# Nanobody substitutions against a Bacteroidota response regulator receiver protein

The target, a response regulator receiver protein from Bacteroidota: MNPLHILIIGRHQQIMETVVRLIESQRGWSAKGALTDDEAVALFQQENFDLVLIGGGVEETSEEKLKEVFLKKNPAVKIIRHYGGGSGLLFNEIHEAIAETSK

The starting nanobody, numbered sequentially along its chain: QVQLVESGGGLVQAGGSLRLSCAASGSIISNAYAGWYRQAPGKQRELVAAIYPDGKIEYADSVKGRFTLSRDNAKNTVYLQMNSLKPEDTAVYYCNVIKDGDYWGQGTQVTVSS

Predicted complex (target, then binder):
Amino acid sequence: MNPLHILIIGRHQQIMETVVRLIESQRGWSAKGALTDDEAVALFQQENFDLVLIGGGVEETSEEKLKEVFLKKNPAVKIIRHYGGGSGLLFNEIHEAIAETSK
Amino acid sequence: QVQLVESGGGLVQAGGSLRLSCAASGSIISNAYAGWYRQAPGKQRELVAAIYPDGKIEYADSVKGRFTLSRDNAKNTVYLQMNSLKPEDTAVYYCNVIKDGDYWGQGTQVTVSS
Repeated sequence: MNPLHILIIGRHQQIMETVVRLIESQRGWSAKGALTDDEAVALFQQENFDLVLIGGGVEETSEEKLKEVFLKKNPAVKIIRHYGGGSGLLFNEIHEAIAETSK
Repeated sequence: QVQLVESGGGLVQAGGSLRLSCAASGSIISNAYAGWYRQAPGKQRELVAAIYPDGKIEYADSVKGRFTLSRDNAKNTVYLQMNSLKPEDTAVYYCNVIKDGDYWGQGTQVTVSS
């Protein structure tokens, strides 16, 4: 199974730590978290991410700006929103996002 | 440890109303992702309504205008007011909170008869 490297963008440290831990509990998945737009851009420039998760607390204007920056660097990156739902929804959302282009 | 207890489900006629409650045993509702998710038989679990740490609320398109999510930080409780219920709202409704952990309730059955 190919590794999946995920950038998580949010605004709350404790929630970020929980989401990172949830993702990294899955075999082959790794995650980095960013709590600000500047941090997210820096991480995206430093590393190759397969998927970006935009947390519900991220402002709409930030989401639009970040998407533009990320897609300019990597047009193939998957960008999805995370609506909560932890282990009961998050993993399905990720699986669906990566499956859309492999079929 | 922290527990979530859902209540308020049951059998109701179409057009009726129910109010779901999700009470946390600890102070985890403030500044958390919290919300309601539902699963009908043979379907995947789906978002119903969620409140973000900043207080912004997201609703599934299928429930907008009929359901209202609210949060009472002092009572550590999240509510879902469900009005104008339809048979397609029939499902098990689960409360989820993400903060220092990923917490789920056991679910409460909502059945809407025609």

All structures and binding outcomes here are computed predictions, and none has been measured in an assay.

## Y33F + Y52S + I98Y

How does Y33F + Y52S + I98Y compare with the starting nanobody in predicted affinity? It falls far short, with no reliable binding pose. In the binder's CDR1, Y33 lies against target I15, G55, H82 and G84 and hydrogen-bonds to the G56 backbone, which phenylalanine cannot do. Serine shrinks CDR2's cover over target G56, while tyrosine may crowd CDR3 against target T18, G84 and G86. Any of these could be responsible.

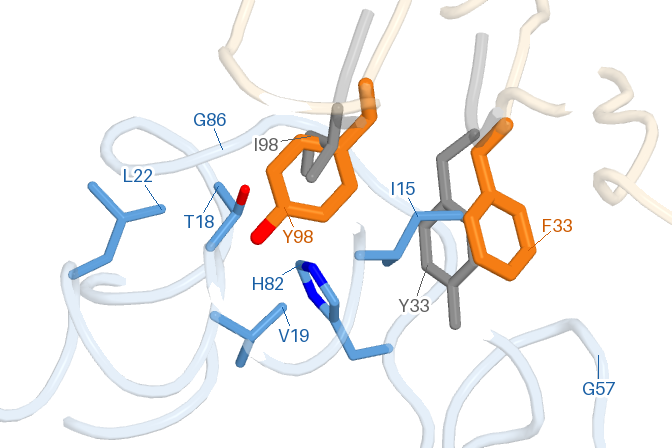
I98Y and Y33F near target I15, T18, H82 and G86, with old side chains gray, new ones orange and target residues blue. Throughout, dashed lines are the polar contacts of just the one model drawn; the text follows the consensus of the predictions, so the two can differ.

## Y52Q

Does Y52Q weaken predicted binding? Yes, it does. Glutamine still touches target G56, but binder Y33 trades its hydrogen bond to the G56 backbone for one to target Y83. Binder I98 gains target I15, while D100 loses its bond to target T18 and W104 leaves target G88. A flexible, polar side chain may seat CDR2 less firmly than a ring.

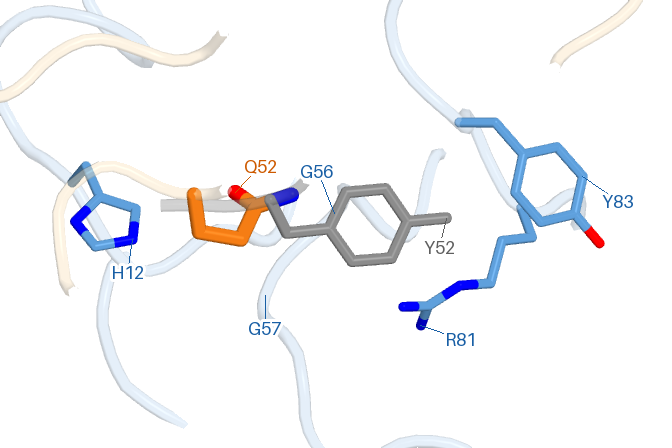
Y52Q near target G56, G57 and Y83.

## Y52L + I98L + D100N

Is Y52L + I98L + D100N predicted to be affinity-enhancing, affinity-reducing or neutral? Strongly affinity-reducing, and the complex cannot be modelled with confidence. The substitutions alter the CDR2 contact with target G56 and the CDR3 contacts around target Q14, T18, R21, G84 and G86. None is chemically drastic, and the old contacts do not explain the loss.

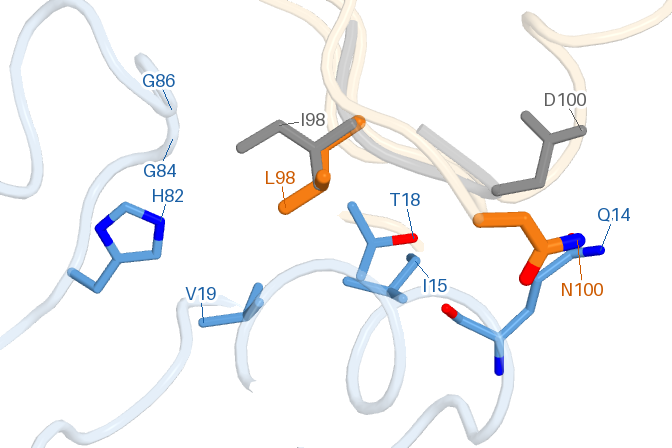
I98L and D100N, laid onto the parent's pose, near target Q14, T18, G84 and G86.

## E58K + K99T + D100N

Is E58K + K99T + D100N a good or bad idea for binding? A good one: predicted affinity rises, and this mutant becomes the parent sequence. In CDR2, K58 rests on target Y83 as glutamate did. In CDR3, T99 keeps the backbone hydrogen bond to target T18 and adds a bond to Q14, while N100 retains aspartate's contacts with Q14, T18 and R21. The new bond or the altered charges may help, but the credit cannot be divided.

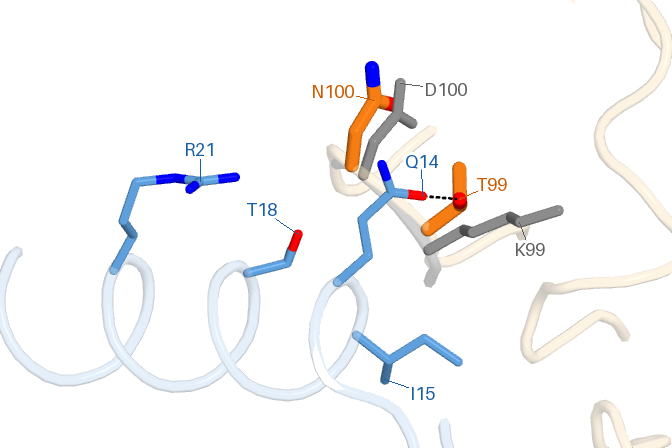
D100N and K99T near target Q14, T18 and R21.

## K58L

Is the nanobody expected to bind better with K58L? No, worse. Leucine still meets target Y83, and binder I98 even gains target I15, so the contacts do not account for the drop. Lysine's long chain and charged tip may suit the edge of this aromatic ring better.

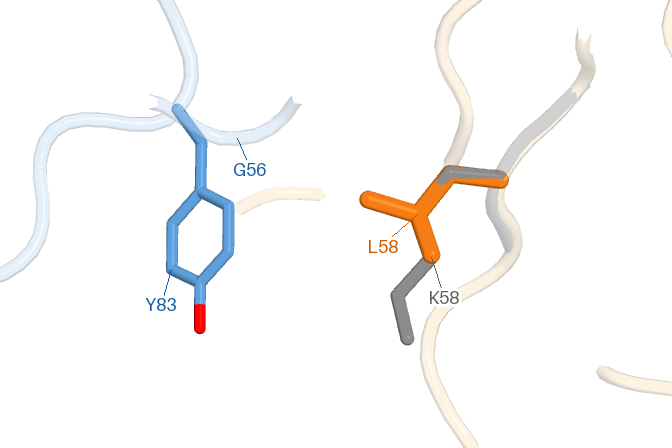
K58L near target G56 and Y83, with the old binder laid onto the new pose.

## D102L

Say we introduce D102L: is the prediction a gain, a loss or no real change? A large loss, leaving no dependable pose. In CDR3, D102 touches target L22 and G86 and hydrogen-bonds to both the backbone and side chain of S87. Leucine might seem a natural partner for L22, but it cannot accept those bonds, which probably anchor the loop.

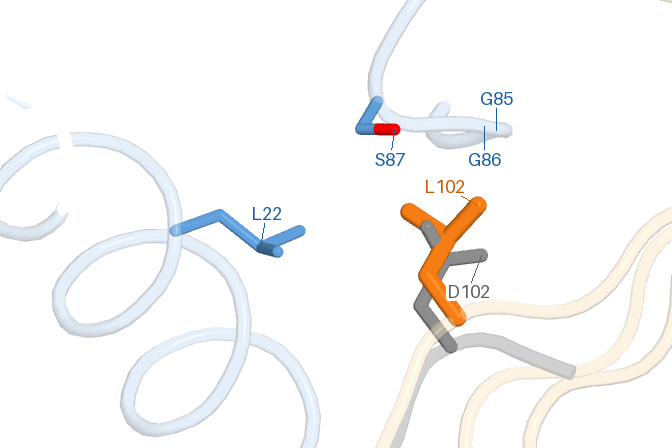
D102L near target L22, G86 and S87.

## P53E

How does P53E compare with the parent sequence in predicted affinity? It falls well short, and its placement on the target is uncertain. The binder's P53 nestles against target H12 and I15. Glutamate frees a backbone that proline restrains and brings a charge toward hydrophobic I15, either of which could unsettle CDR2.

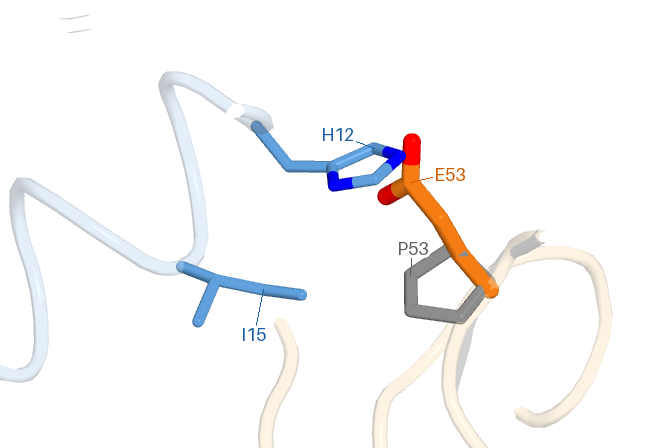
P53E, laid onto the parent's pose, near target H12 and I15.

## Y52Q + K58F + D102S

Does Y52Q + K58F + D102S weaken predicted binding? Yes, severely, and no convincing complex emerges. In the parent sequence, Y52 and K58 both touch target Y83, and Y52 also bonds to its backbone. Both are replaced, while the shorter, neutral serine may not reproduce D102's bonds to target S87. Each position has already fared poorly when changed alone, so the blame may be shared.

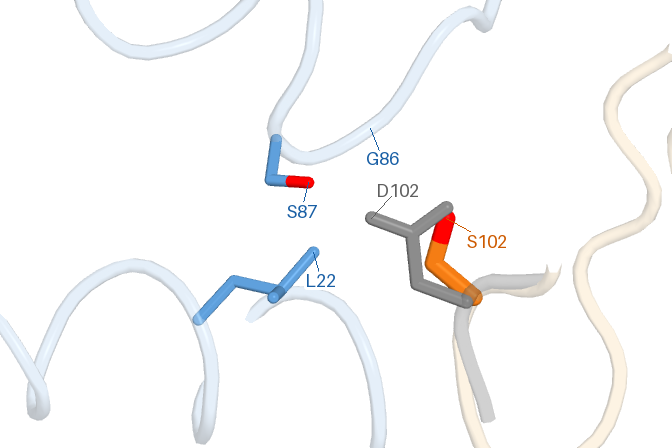
D102S, laid onto the parent's pose, near target L22, G86 and S87.

## N31D + D54L + N96S

Should N31D + D54L + N96S be classed as raising, lowering or preserving predicted affinity? It lowers it sharply. In CDR1, residue 31 shifts from grazing target I15 to touching H12, and CDR2 residue 54 has no consistent partner in either form. In CDR3, serine loses N96's hydrogen bond to the target G85 backbone, probably through lack of reach. That is the clearest damage, though it is not isolated.

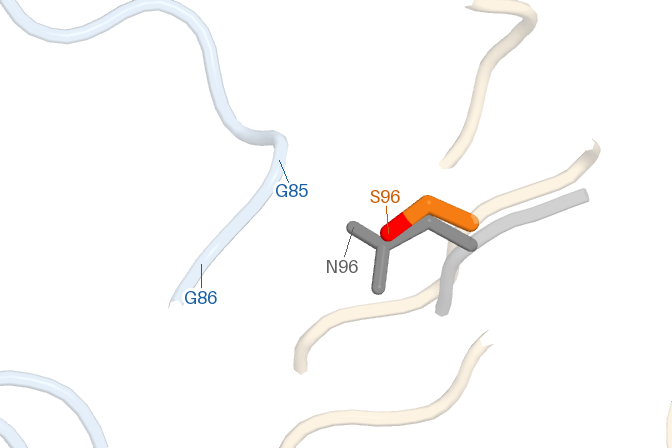
N96S near target G85 and G86.

## Y52L

Is Y52L alone a good or bad idea? A very good one: predicted affinity rises greatly, making this the parent sequence. Leucine keeps contact with target G56 and Y83 but gives up tyrosine's bond to the Y83 backbone. Meanwhile, binder Y33 settles against target G56 and bonds to the H82 backbone, and binder D54 reaches target G57. The compact hydrophobic side chain appears to let its neighbours approach more closely, a benefit hidden in the earlier triple mutant.

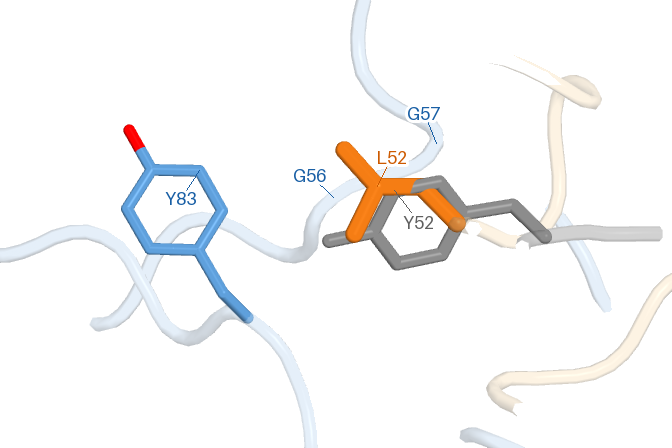
Y52L near target G56, G57 and Y83.

## L52M

Does modelled binding improve with L52M? No, it worsens. Methionine touches the same target residues, G56 and Y83, but the Y33 bond to target H82 and the D54 contact with target G57 disappear. Hydrophobicity alone seems insufficient here, and leucine's shorter, branched shape probably matters.

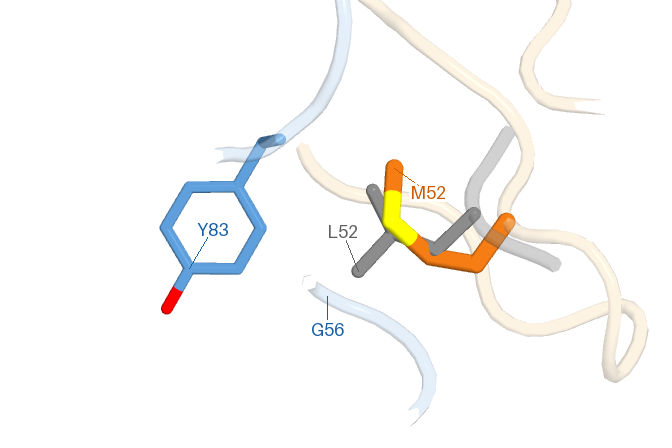
L52M near target G56 and Y83.

## P53T + G101M + D102S

Suppose we make P53T + G101M + D102S: gain, loss or little change? A heavy predicted loss, without a trustworthy pose. The binder gives up the proline beside target H12 and I15 and the aspartate bonded to target S87. Methionine also adds bulk in CDR3, where G101 comes close enough to bond to target T18 through its backbone. All are plausible causes.

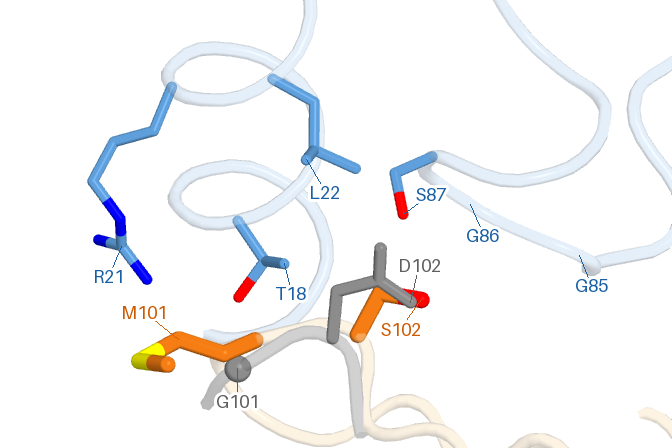
D102S and G101M, laid onto the parent's pose, near target T18, R21, L22 and S87.

## K58V + I98Q + D102N

Where does K58V + I98Q + D102N stand against the parent sequence? Far below it in predicted affinity, with the binding mode unresolved. Valine shortens the reach toward target Y83, and glutamine puts a polar group where isoleucine meets target T18 and G84. Asparagine keeps D102's shape but drops its charge, possibly weakening the bonds to target S87. Their separate effects are unknown.

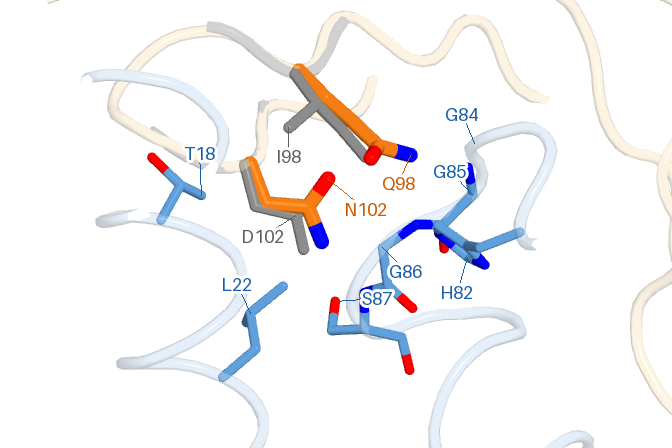
I98Q and D102N, laid onto the parent's pose, near target T18, G84 and S87.

## A32V + Y33E + L52M

Is A32V + Y33E + L52M predicted to weaken binding? Yes, greatly, and the model finds no secure arrangement. Binder Y33 now covers target I15, G56, Y83 and G84 and bonds to the G56 and H82 backbones. Glutamate would bury a charge in place of that ring. Valine also enlarges a CDR1 residue that only brushes target I15, and L52M is already unfavorable alone.

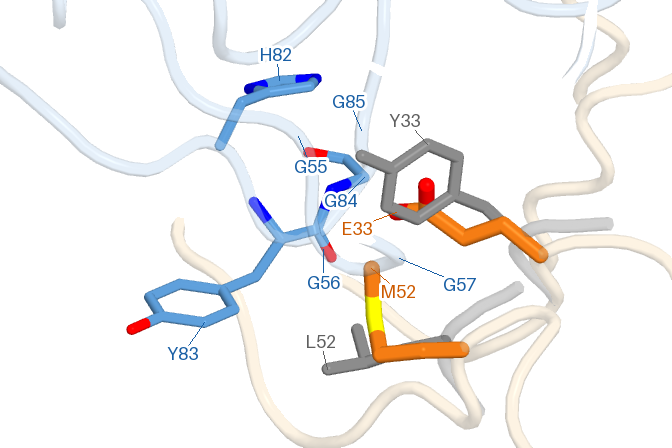
Y33E and L52M, laid onto the parent's pose, near target G56, H82, Y83 and G84.

## N31D

Is N31D alone expected to enhance affinity, reduce it or leave it unchanged? It reduces it greatly. In this parent sequence, N31 lies against target H12, whereas aspartate merely skims target I15. Binder L52 also loses target Y83, and D54 loses target G57. In this setting, the added charge seems to disturb both CDR1 and neighbouring CDR2.

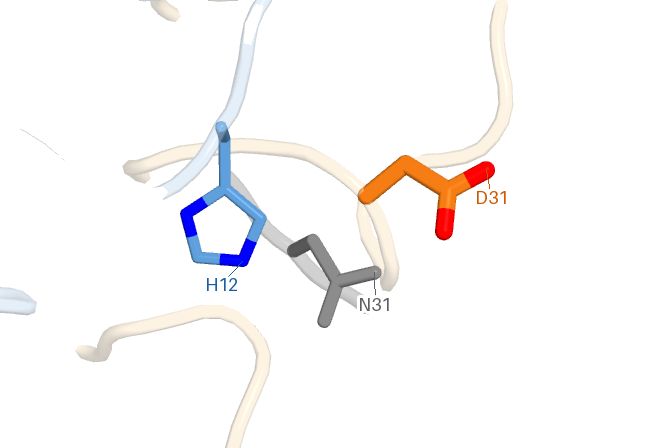
N31D near target H12.

## I29L + Y33R + N100Y

Is I29L + Y33R + N100Y a good or bad idea? A bad one: predicted binding drops steeply, and no credible pose remains. CDR1 residue I29 has no lasting target contact. Arginine puts a flexible, charged chain in Y33's snug site, and tyrosine adds bulk where N100's backbone bonds to target T18 and R21. Losing Y33 is a likely cause, but not an isolated one.

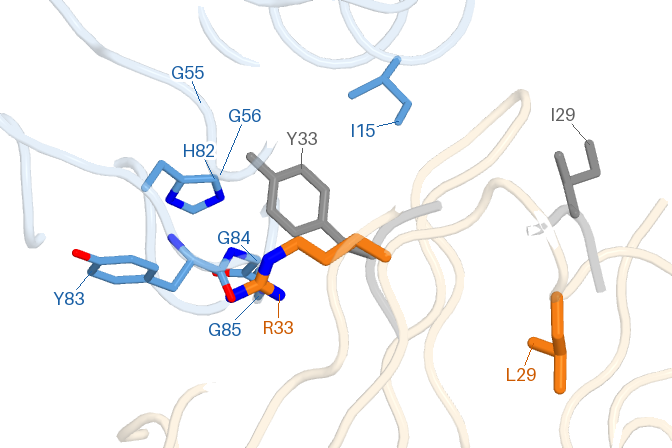
Y33R and I29L, laid onto the parent's pose, near target I15, G56, H82 and Y83.

## N31D + A32G + I98L

Is binding predicted to be better with N31D + A32G + I98L? Yes, and the mutant becomes the parent sequence. D31 again leaves target H12, and both it and G32 only graze I15. Residue 98 shifts from target T18 and G84 to G86, while binder W104 loses a hydrogen bond to target S87. These contacts do not explain the gain. Since N31D alone is harmful, A32G, I98L or both must compensate, perhaps by letting the loops readjust.

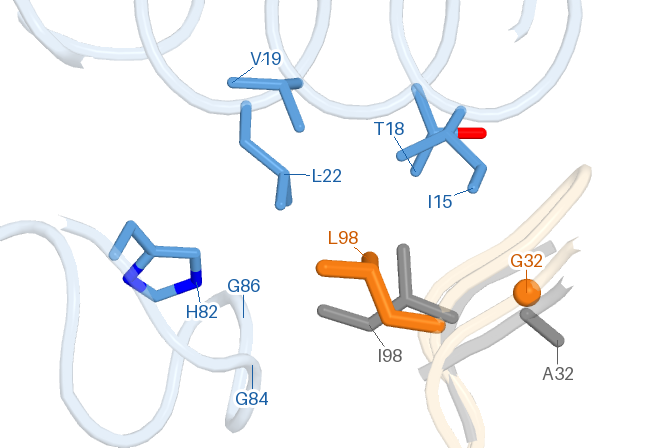
I98L and A32G near target I15, T18, G84 and G86.

## What this target wants from a binder

The best design carries N31D + A32G + Y52L + E58K + I98L + K99T + D100N. It is predicted to bind far better than the starting nanobody, with a confidently modelled interface.

Its sequence: QVQLVESGGGLVQAGGSLRLSCAASGSIISDGYAGWYRQAPGKQRELVAAILPDGKIKYADSVKGRFTLSRDNAKNTVYLQMNSLKPEDTAVYYCNVLTNGDYWGQGTQVTVSS

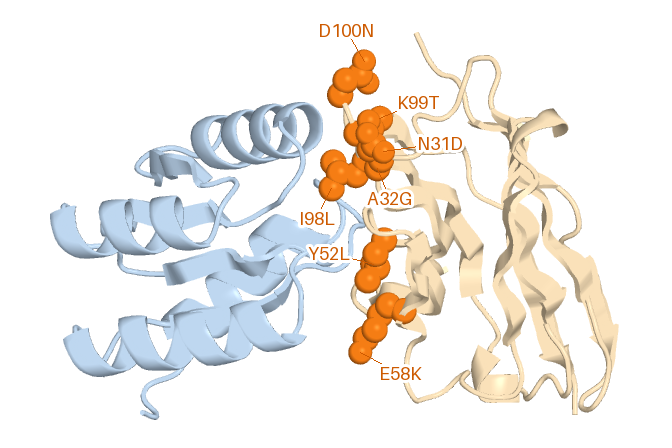
The whole final complex, with the target pale blue, the binder pale orange and side chains that differ from the start as orange spheres.

The predictions favor a close fit to the target's exposed backbone around G56 and from H82 to G88. Binder Y33 and framework Y37 supply both rings and hydrogen bonds there, N96 bonds to target G85, and framework W104 covers G85 and G88. In CDR2, the preferred residues are a compact, hydrophobic leucine at 52, proline at 53 against target H12 and I15, and lysine at 58 beside target Y83. In CDR3, the models favor an aliphatic residue at 98, a backbone at 99 to 101 that can bond to the target helix at T18 and R21, and aspartate at 102 for target S87.

The predictions argue against glutamine or methionine at 52, glutamate at 53, leucine at 58 or 102, and N31D on its own. Replacing Y33, shortening N96 and enlarging G101 also look risky, though these occur only in combinations. Context matters throughout: Y52L, I98L and D100N fail together in the starting nanobody, yet all belong to the design with the best predicted binding.